# Shaping a minibinder for geranylgeranyl reductase

A tryptophan stands out on a mostly helical patch of Prochlorococcus geranylgeranyl reductase, among other hydrophobic side chains and several arginines. This patch is the target of a 65-residue minibinder that meets it with two helices. All structures and binding effects described here are inferred by computation, not observed in experiments.

Target sequence: MIEFDVVIIGGGLSGSSTALNLSKKGYSVLIIDKEKLQDYKPCAGGMASSMQRFLPLDIKDSIESKIKNVEFRWKATDNVTADLTGESPFWIIKREKLDQLLLDESLSNGAQIMRPLFIEKIIKENDKWEITCNNKIKYKSKFLVVADGSQSKWASYFNLGPKKPKFANTISLRLKGLGDIPKDAVRFEFGFIKYGFAWAFPLRESLNIGLGTFINNGLVENQAINKQVIRSFGFDDFTYKTTSKKLRIWNGFHSINGDQVLAVGDAASLCDPFLAEGIRPSLISSFYAAEYIDQCLAGKVDDLNLYTKKINNIWGKSMAWGKRIAQVFYRFPRTGYQLGVKRKTAPKRIAQILSGEMSYEDIAKRVIRRLLTKSGT

Starting binder: FGEEVDEVFPRFARQLYDVEQARERRLRAGEDPARVEAESLAIEERHLRGALRRLAAAFRKKAAQ

Predicted structure:
Amino acid sequence: MIEFDVVIIGGGLSGSSTALNLSKKGYSVLIIDKEKLQDYKPCAGGMASSMQRFLPLDIKDSIESKIKNVEFRWKATDNVTADLTGESPFWIIKREKLDQLLLDESLSNGAQIMRPLFIEKIIKENDKWEITCNNKIKYKSKFLVVADGSQSKWASYFNLGPKKPKFANTISLRLKGLGDIPKDAVRFEFGFIKYGFAWAFPLRESLNIGLGTFINNGLVENQAINKQVIRSFGFDDFTYKTTSKKLRIWNGFHSINGDQVLAVGDAASLCDPFLAEGIRPSLISSFYAAEYIDQCLAGKVDDLNLYTKKINNIWGKSMAWGKRIAQVFYRFPRTGYQLGVKRKTAPKRIAQILSGEMSYEDIAKRVIRRLLTKSGT
Amino acid sequence: FGEEVDEVFPRFARQLYDVEQARERRLRAGEDPARVEAESLAIEERHLRGALRRLAAAFRKKAAQ
Repeated sequence: MIEFDVVIIGGGLSGSSTALNLSKKGYSVLIIDKEKLQDYKPCAGGMASSMQRFLPLDIKDSIESKIKNVEFRWKATDNVTADLTGESPFWIIKREKLDQLLLDESLSNGAQIMRPLFIEKIIKENDKWEITCNNKIKYKSKFLVVADGSQSKWASYFNLGPKKPKFANTISLRLKGLGDIPKDAVRFEFGFIKYGFAWAFPLRESLNIGLGTFINNGLVENQAINKQVIRSFGFDDFTYKTTSKKLRIWNGFHSINGDQVLAVGDAASLCDPFLAEGIRPSLISSFYAAEYIDQCLAGKVDDLNLYTKKINNIWGKSMAWGKRIAQVFYRFPRTGYQLGVKRKTAPKRIAQILSGEMSYEDIAKRVIRRLLTKSGT
Repeated sequence: FGEEVDEVFPRFARQLYDVEQARERRLRAGEDPARVEAESLAIEERHLRGALRRLAAAFRKKAAQ
């Protein structure tokens, strides 16, 4: 029986980030992942540069583009743009590079990984977790981190997050070249996809393209719509392959910890329900998971309840506003574009959300304060 | 607190639904699409302003307690 301080289920972004944060603190960490690391990640890769503060290493080698402008369109017309403020406010990272960088740094700090390895059973015995895998080896740990992504079985098993998770459905692809997308811009396309939007995020020599829907049974792949979207980004002659992914979106205030166990990232249902961002909450939750596990292992606190409270406060409150906005916007996207996106100040506010300068909560408080001090505005 | 705030958004959505239904009926009846669109947006903008005022009132009431 092999013993660790922490076992992490899943070796994606949130799992490897949690492992790095814990191994840099000197704890023994095992990552168990049922899948091999893949050469392609179905992720736009957008990341506010301020998220570097949640990572204990420089990620510059994973940065493909630095973004200064955001474009919005309705059915390839009705263009709206905003400049991002600051020196390097928003990055497009290549997830394959970032995930590998985090994992390699974790291993160099003494973390271990078993991949591929399937977990058959988890029980608690004598105040520790006993994890039985398909190699018939039993692993033991004081703490367990659920980082197994949007399709998490273990989040449900441990009653972490909403009892009935909610999903946005996405289709992702990568094309060689940038089409008509400037190297320093991202584009959001509305009106082609019912209850959602499409995006184009530039890498160095290719374009991450995605389509997402936030309401109902989700996006059924439609080749005609896919081709319209790809053409709207300036491609005339192309072949493509799609990858489908469900995003486990934020759906209310729920506990994301139990006794000696917590969830991070997509497994914790932390994905932004309006903009579909998963990188930011994965990095934030991984950082604080390590902080509160450390406090428990150091004998400073007796349980993980402060982790849920912290994430609800710094992320959940903002996501509650994002959910309110999404519930209206995606049901009435024409109205949302005409009266929301095209409002004189809204493109700047959306750019500020993307860069991390403001949260949805900050914007809501600003709007409310303005209405309370001036009647009719 | 969240109760009053959380009622604003569903009410606004119901108002927008009614506008959408009226818009569809006017288009089926053969009214000018540009006129239908402009008038529908004007009504939707009035509903948006009302929703924002109700949101501010909810926060004013909480601050008084």

Each design applies swaps to the incumbent, the best binder so far. Swap positions always refer to the binder.

## Design 1

What follows from G to E at position 2 and V to I at position 5?

Prediction: The modelled interface improves. At the start of helix 1, E2 forms a salt bridge with target R324, where glycine has no lasting contact. The larger I5 keeps valine's contact with R324 and also reaches target W321, while binder R23 leaves target R334. Either swap could supply the gain, and both enter the new incumbent.

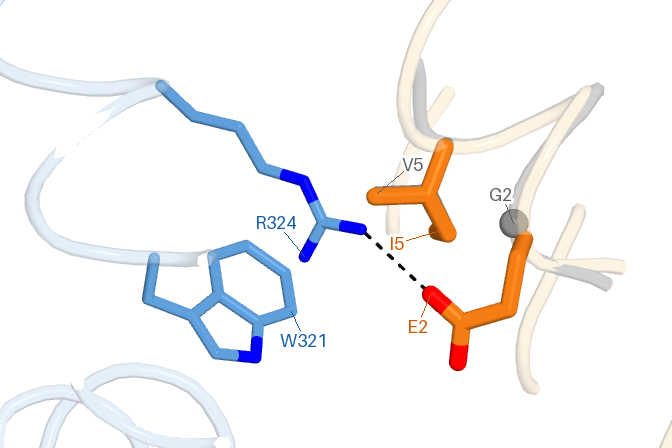
G to E at position 2 and V to I at position 5, with old side chains gray, new ones orange, and target W321 and R324 blue. Throughout, dashed lines are the polar contacts of just the one model drawn; a bond that most other predictions lack is treated as absent in the text.

## Design 2

How do Y to E at position 17 and E to K at position 20 fare?

Prediction: Expected affinity is about the same, so the incumbent stays. In helix 1, E17 rests against target F332 as tyrosine does, while K20 only grazes that ring. Neither the aromatic side chain at 17 nor the closer contact of E20 appears essential.

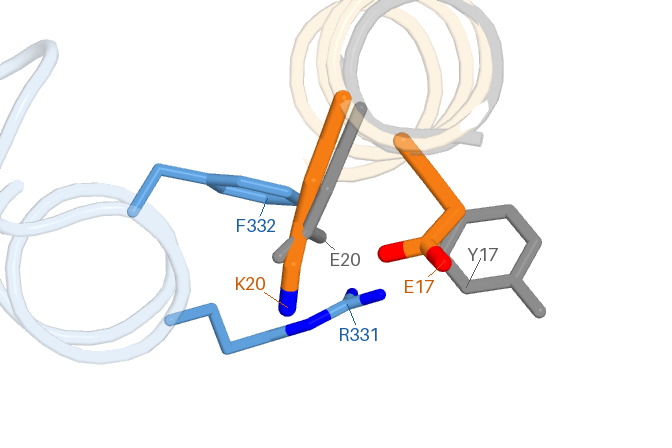
Y to E at position 17 and E to K at position 20, beside target R331 and F332.

## Design 3

What about L to Q at position 41 and F to I at position 59?

Prediction: This design is predicted to bind far more weakly and is set aside. In helix 2, polar Q41 gives up most of leucine's contact with target Q338 and L339. I59 still meets target I368 but loses W321, and binder E20 slips off target F332. Reduced hydrophobic packing at either swapped position could explain the drop.

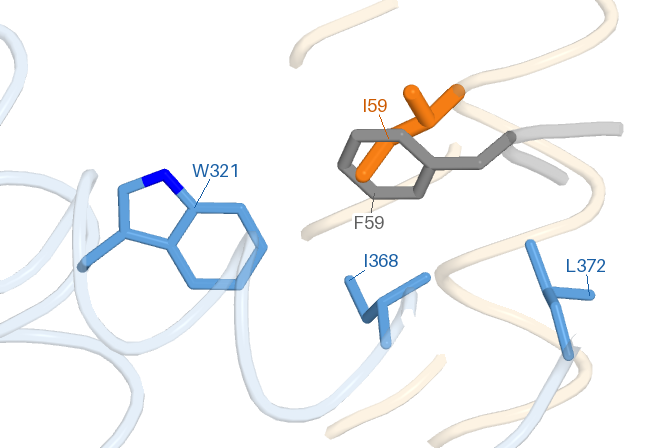
F to I at position 59, with target W321, I368 and L372.

## Design 4

What comes of I to Q at position 5 and Y to L at position 17?

Prediction: The modelled interface deteriorates sharply, and the incumbent stands. Q5 stays against target W321 and R324 and adds a hydrogen bond to the arginine, but binder E2 loses its salt bridge there. L17 retains contact with target F332. The hydrogen bond may be poor compensation for a lost charge pair and a polar group beside the tryptophan.

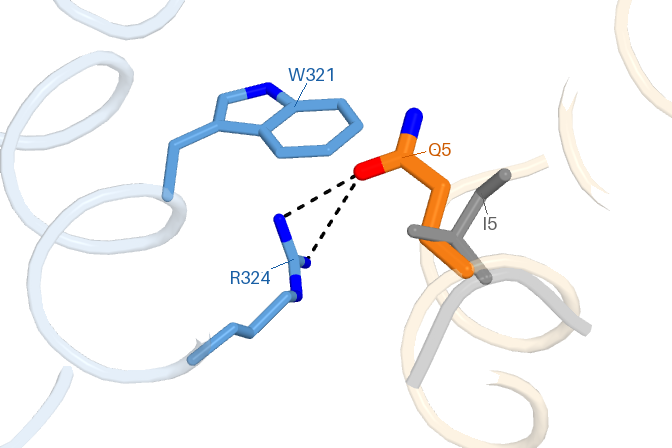
I to Q at position 5, beside target W321 and R324.

## Design 5

How does the binder respond to E to K at position 2 and L to V at position 55?

Prediction: The pair is expected to reduce affinity and is dropped. Reversing the charge at 2 removes the salt bridge to target R324, leaving lysine just brushing it and target F253. In helix 2, the shorter V55 keeps target I368 but no longer reaches W321. Both losses plausibly contribute.

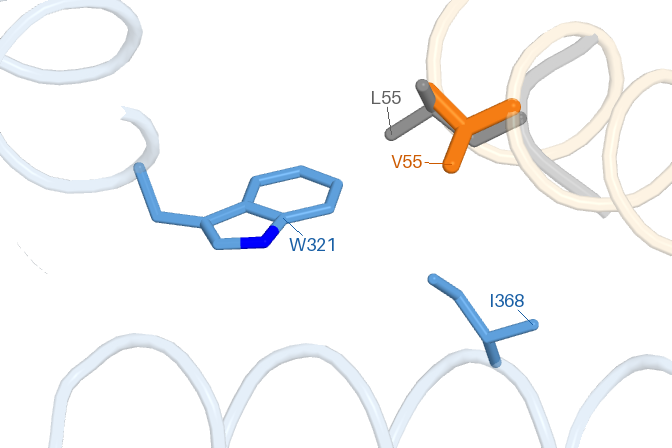
L to V at position 55, with target W321 and I368.

## Design 6

What happens with F to L at position 12 and L to E at position 48?

Prediction: These swaps are predicted to weaken binding greatly, so neither is kept. In helix 1, L12 touches target V328 as phenylalanine does. In helix 2, E48 trades leucine's faint contact with target L339 and R343 for a salt bridge to R343. The contacts do not explain the decline.

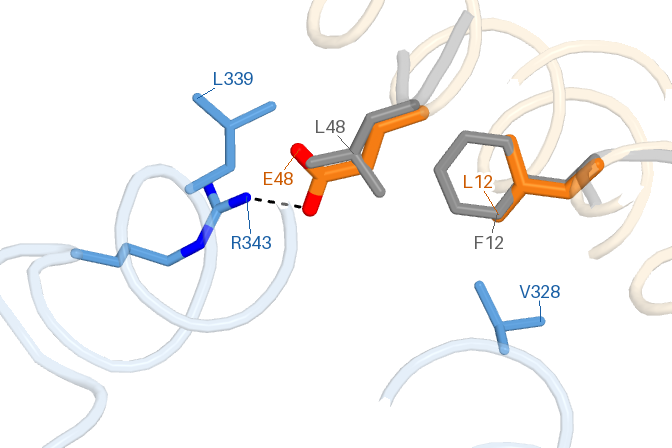
F to L at position 12 and L to E at position 48, with target V328, L339 and R343.

## Design 7

Where do F to D at position 9 and E to Q at position 45 lead?

Prediction: Much weaker binding is expected, and the incumbent remains. Binder F9 lies against target W321, R324 and V328, whereas the small, charged aspartate holds none of them. Q45 loses a salt bridge to target R343 and most contact with L339. The binder shifts: its E2 and I5 disengage, while its E4 and V8 meet target R331 and Q327, respectively. Losing the ring is a likely cause, though not an isolated one.

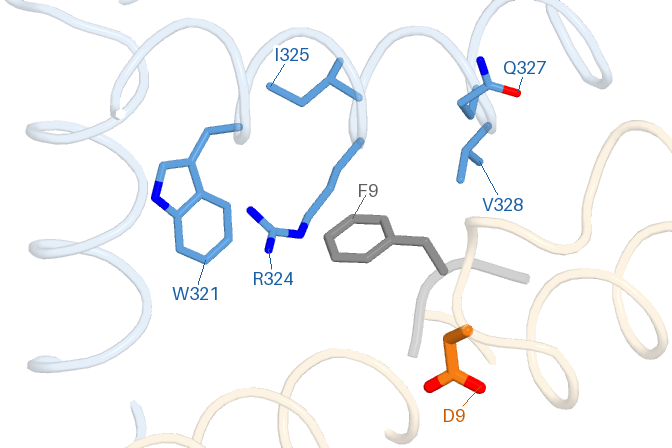
F to D at position 9, with target W321, R324, I325, Q327 and V328.

## Design 8

What is the effect of F to M at position 12 and E to L at position 37?

Prediction: The modelled interface deteriorates severely, and both swaps are discarded. M12 preserves contact with target V328, but L37, in helix 2, cannot replace glutamate's salt bridge to target R334. The missing charge, the missing ring at 12, or both may be responsible.

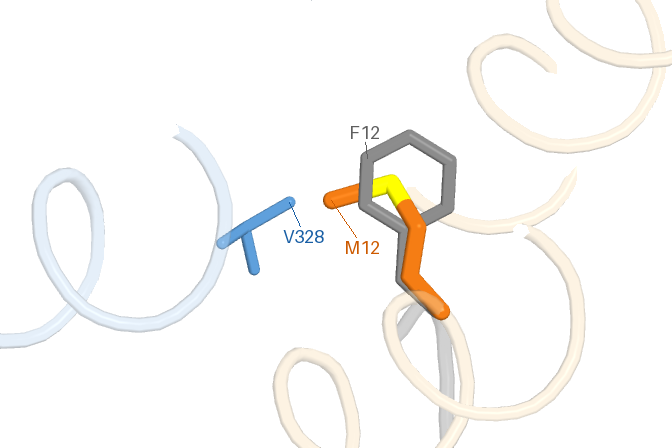
F to M at position 12, beside target V328.

## Design 9

How do R to E at position 53 and R to H at position 60 compare with the incumbent?

Prediction: Modelled binding is essentially unchanged, and the swaps are not adopted. Late in helix 2, E53 skims target L371, where arginine has no stable contact. H60 keeps target L372 but lets go of T377, suggesting some latitude at this end.

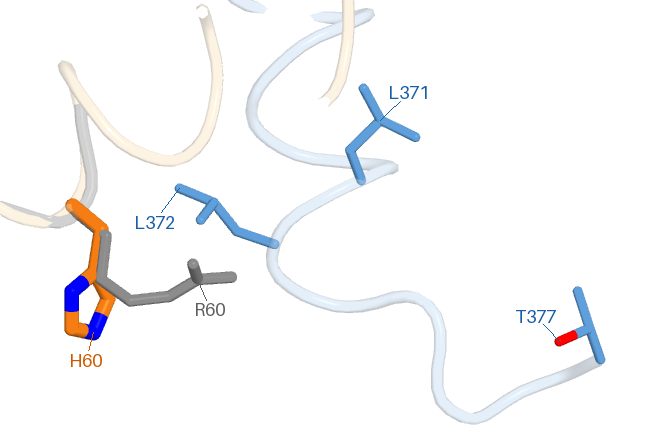
R to H at position 60, with target L371, L372 and T377.

## Design 10

What results from I to Q at position 5 and L to N at position 41?

Prediction: The design is predicted to bind far more weakly and is not retained. In the incumbent, I5 covers target W321 and R324, and L41 meets target Q338 and L339. With polar amides at both positions, the binder cannot be placed reliably, so lost hydrophobic packing is only a tentative explanation.

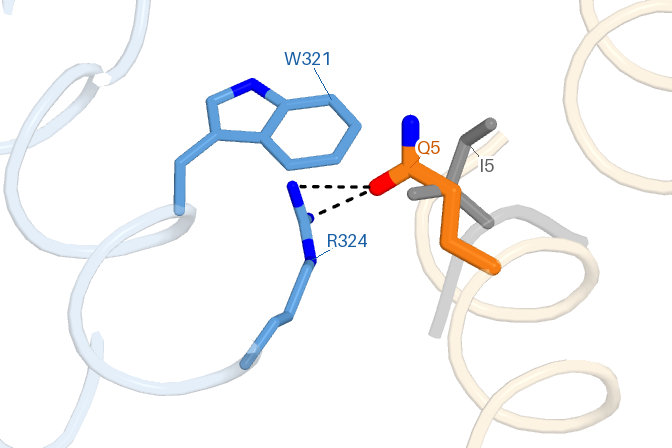
I to Q at position 5, shown with target W321 and R324.

## Design 11

What do I to L at position 5 and E to Q at position 44 do?

Prediction: They are expected to reduce affinity steeply, leaving the incumbent in place. L5 still contacts target W321 and R324, and Q44, in helix 2, keeps glutamate's packing and hydrogen bond with target T335. One swap alters branching and the other removes a charge, but the contacts reveal no cause.

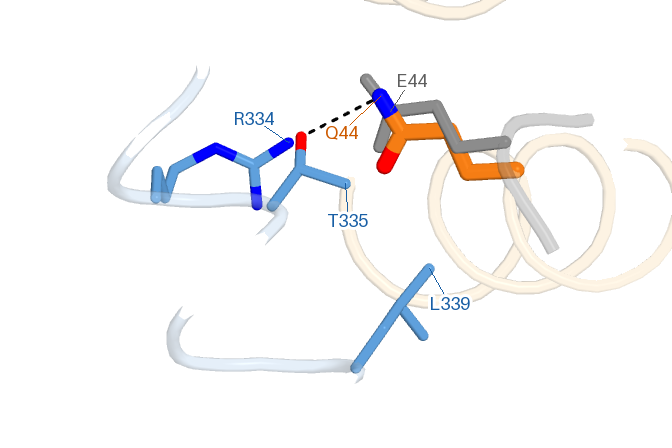
E to Q at position 44, with target R334, T335 and L339.

## Design 12

What about P to D at position 10 and A to I at position 13?

Prediction: This design is predicted to bind more tightly and becomes the incumbent. Alanine at 13 scarcely reaches target V328 and F332, whereas the bulkier isoleucine fits against both and Q327. Position 10 makes no lasting target contact either way, though removing proline may steady helix 1. The share of each swap is unresolved.

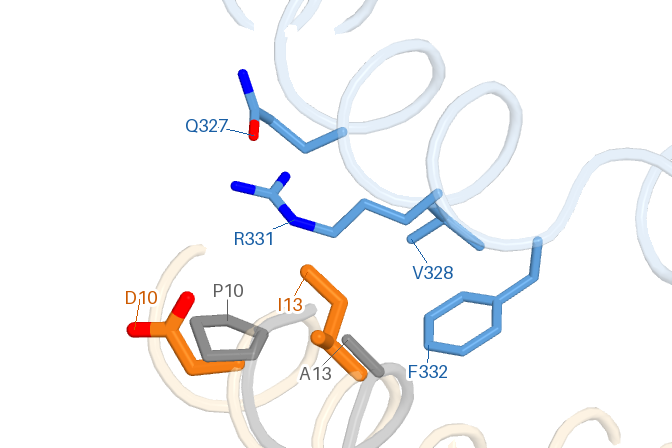
P to D at position 10 and A to I at position 13, with target Q327, V328, R331 and F332.

## Design 13

How do D to W at position 6 and L to Y at position 52 fare?

Prediction: The pair is predicted to weaken binding drastically and is left behind. In the incumbent, D6 forms a salt bridge with target R324 and L52 leans on target L371. The new design has no dependable placement, so its contacts are unknown. Lost charge pairing and crowding by the rings are both possibilities.

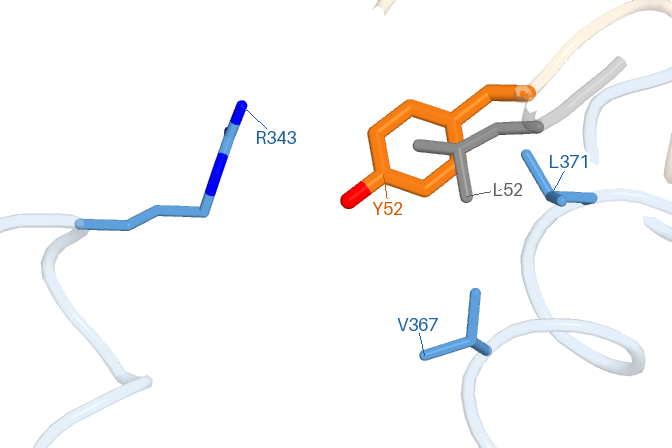
L to Y at position 52, with target R343, V367 and L371.

## Design 14

What follows from L to F at position 16 and L to N at position 41?

Prediction: The modelled interface deteriorates greatly, so the incumbent holds. In helix 1, F16 keeps target F332 and adds T335. However, N41 loses target Q338 and hardly reaches L339, and binder E37 no longer nestles against target R334. Every design with a polar residue at 41 fares badly, which suggests a need for hydrophobic contact, although each carries another swap.

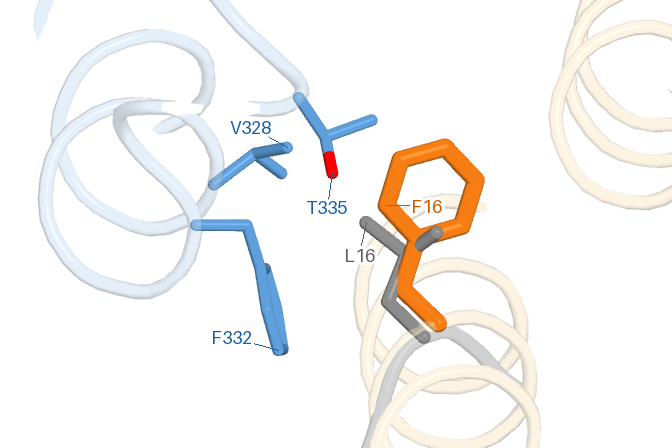
L to F at position 16, with target V328, F332 and T335.

## Design 15

What happens with F to Y at position 12 and L to I at position 52?

Prediction: Computed binding stays about level, and the incumbent is kept. Y12 maintains contact with target V328, as I52 does with target L371. Set against the leucine and methionine designs, this hints that position 12 prefers an aromatic ring, though their partner swaps cloud the comparison.

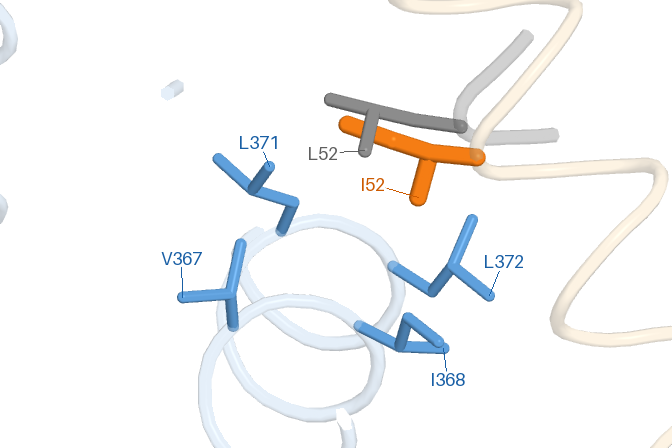
L to I at position 52, with target V367, I368, L371 and L372.

## What does this target want from a binder?

Design 12 is the best overall and is predicted to bind more tightly than the start. It carries G to E at position 2, V to I at position 5, P to D at position 10 and A to I at position 13.

Final binder: FEEEIDEVFDRFIRQLYDVEQARERRLRAGEDPARVEAESLAIEERHLRGALRRLAAAFRKKAAQ

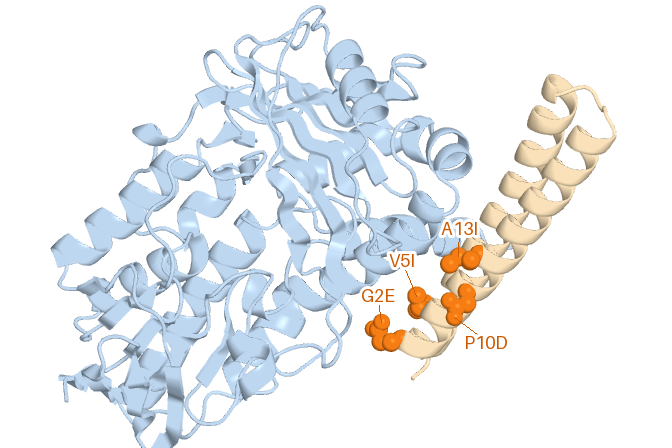
The final complex, with the target pale blue, the binder pale orange and side chains that differ from the start as orange spheres.

Because the swaps come in pairs, preferences at single positions are inferences. On binder helix 1, the predictions favor a hydrophobic stripe along target W321, V328 and F332: isoleucine at 5 and 13, phenylalanine at 9 and an aromatic ring at 12. On helix 2, they favor leucine at 41 against target Q338 and L339, aliphatic side chains at 52 and 55 against target L371 and I368, and phenylalanine at 59 reaching W321.

Around this core, they favor acidic binder residues at 2 and 6 for target R324, at 37 for R334 and perhaps at 44 beside T335. Positions 17, 20, 53 and 60 appear more forgiving. The predictions argue against making the core polar, shortening side chains near W321 or removing the acids that face arginines. An added hydrogen bond or salt bridge does not by itself ensure a better modelled interface.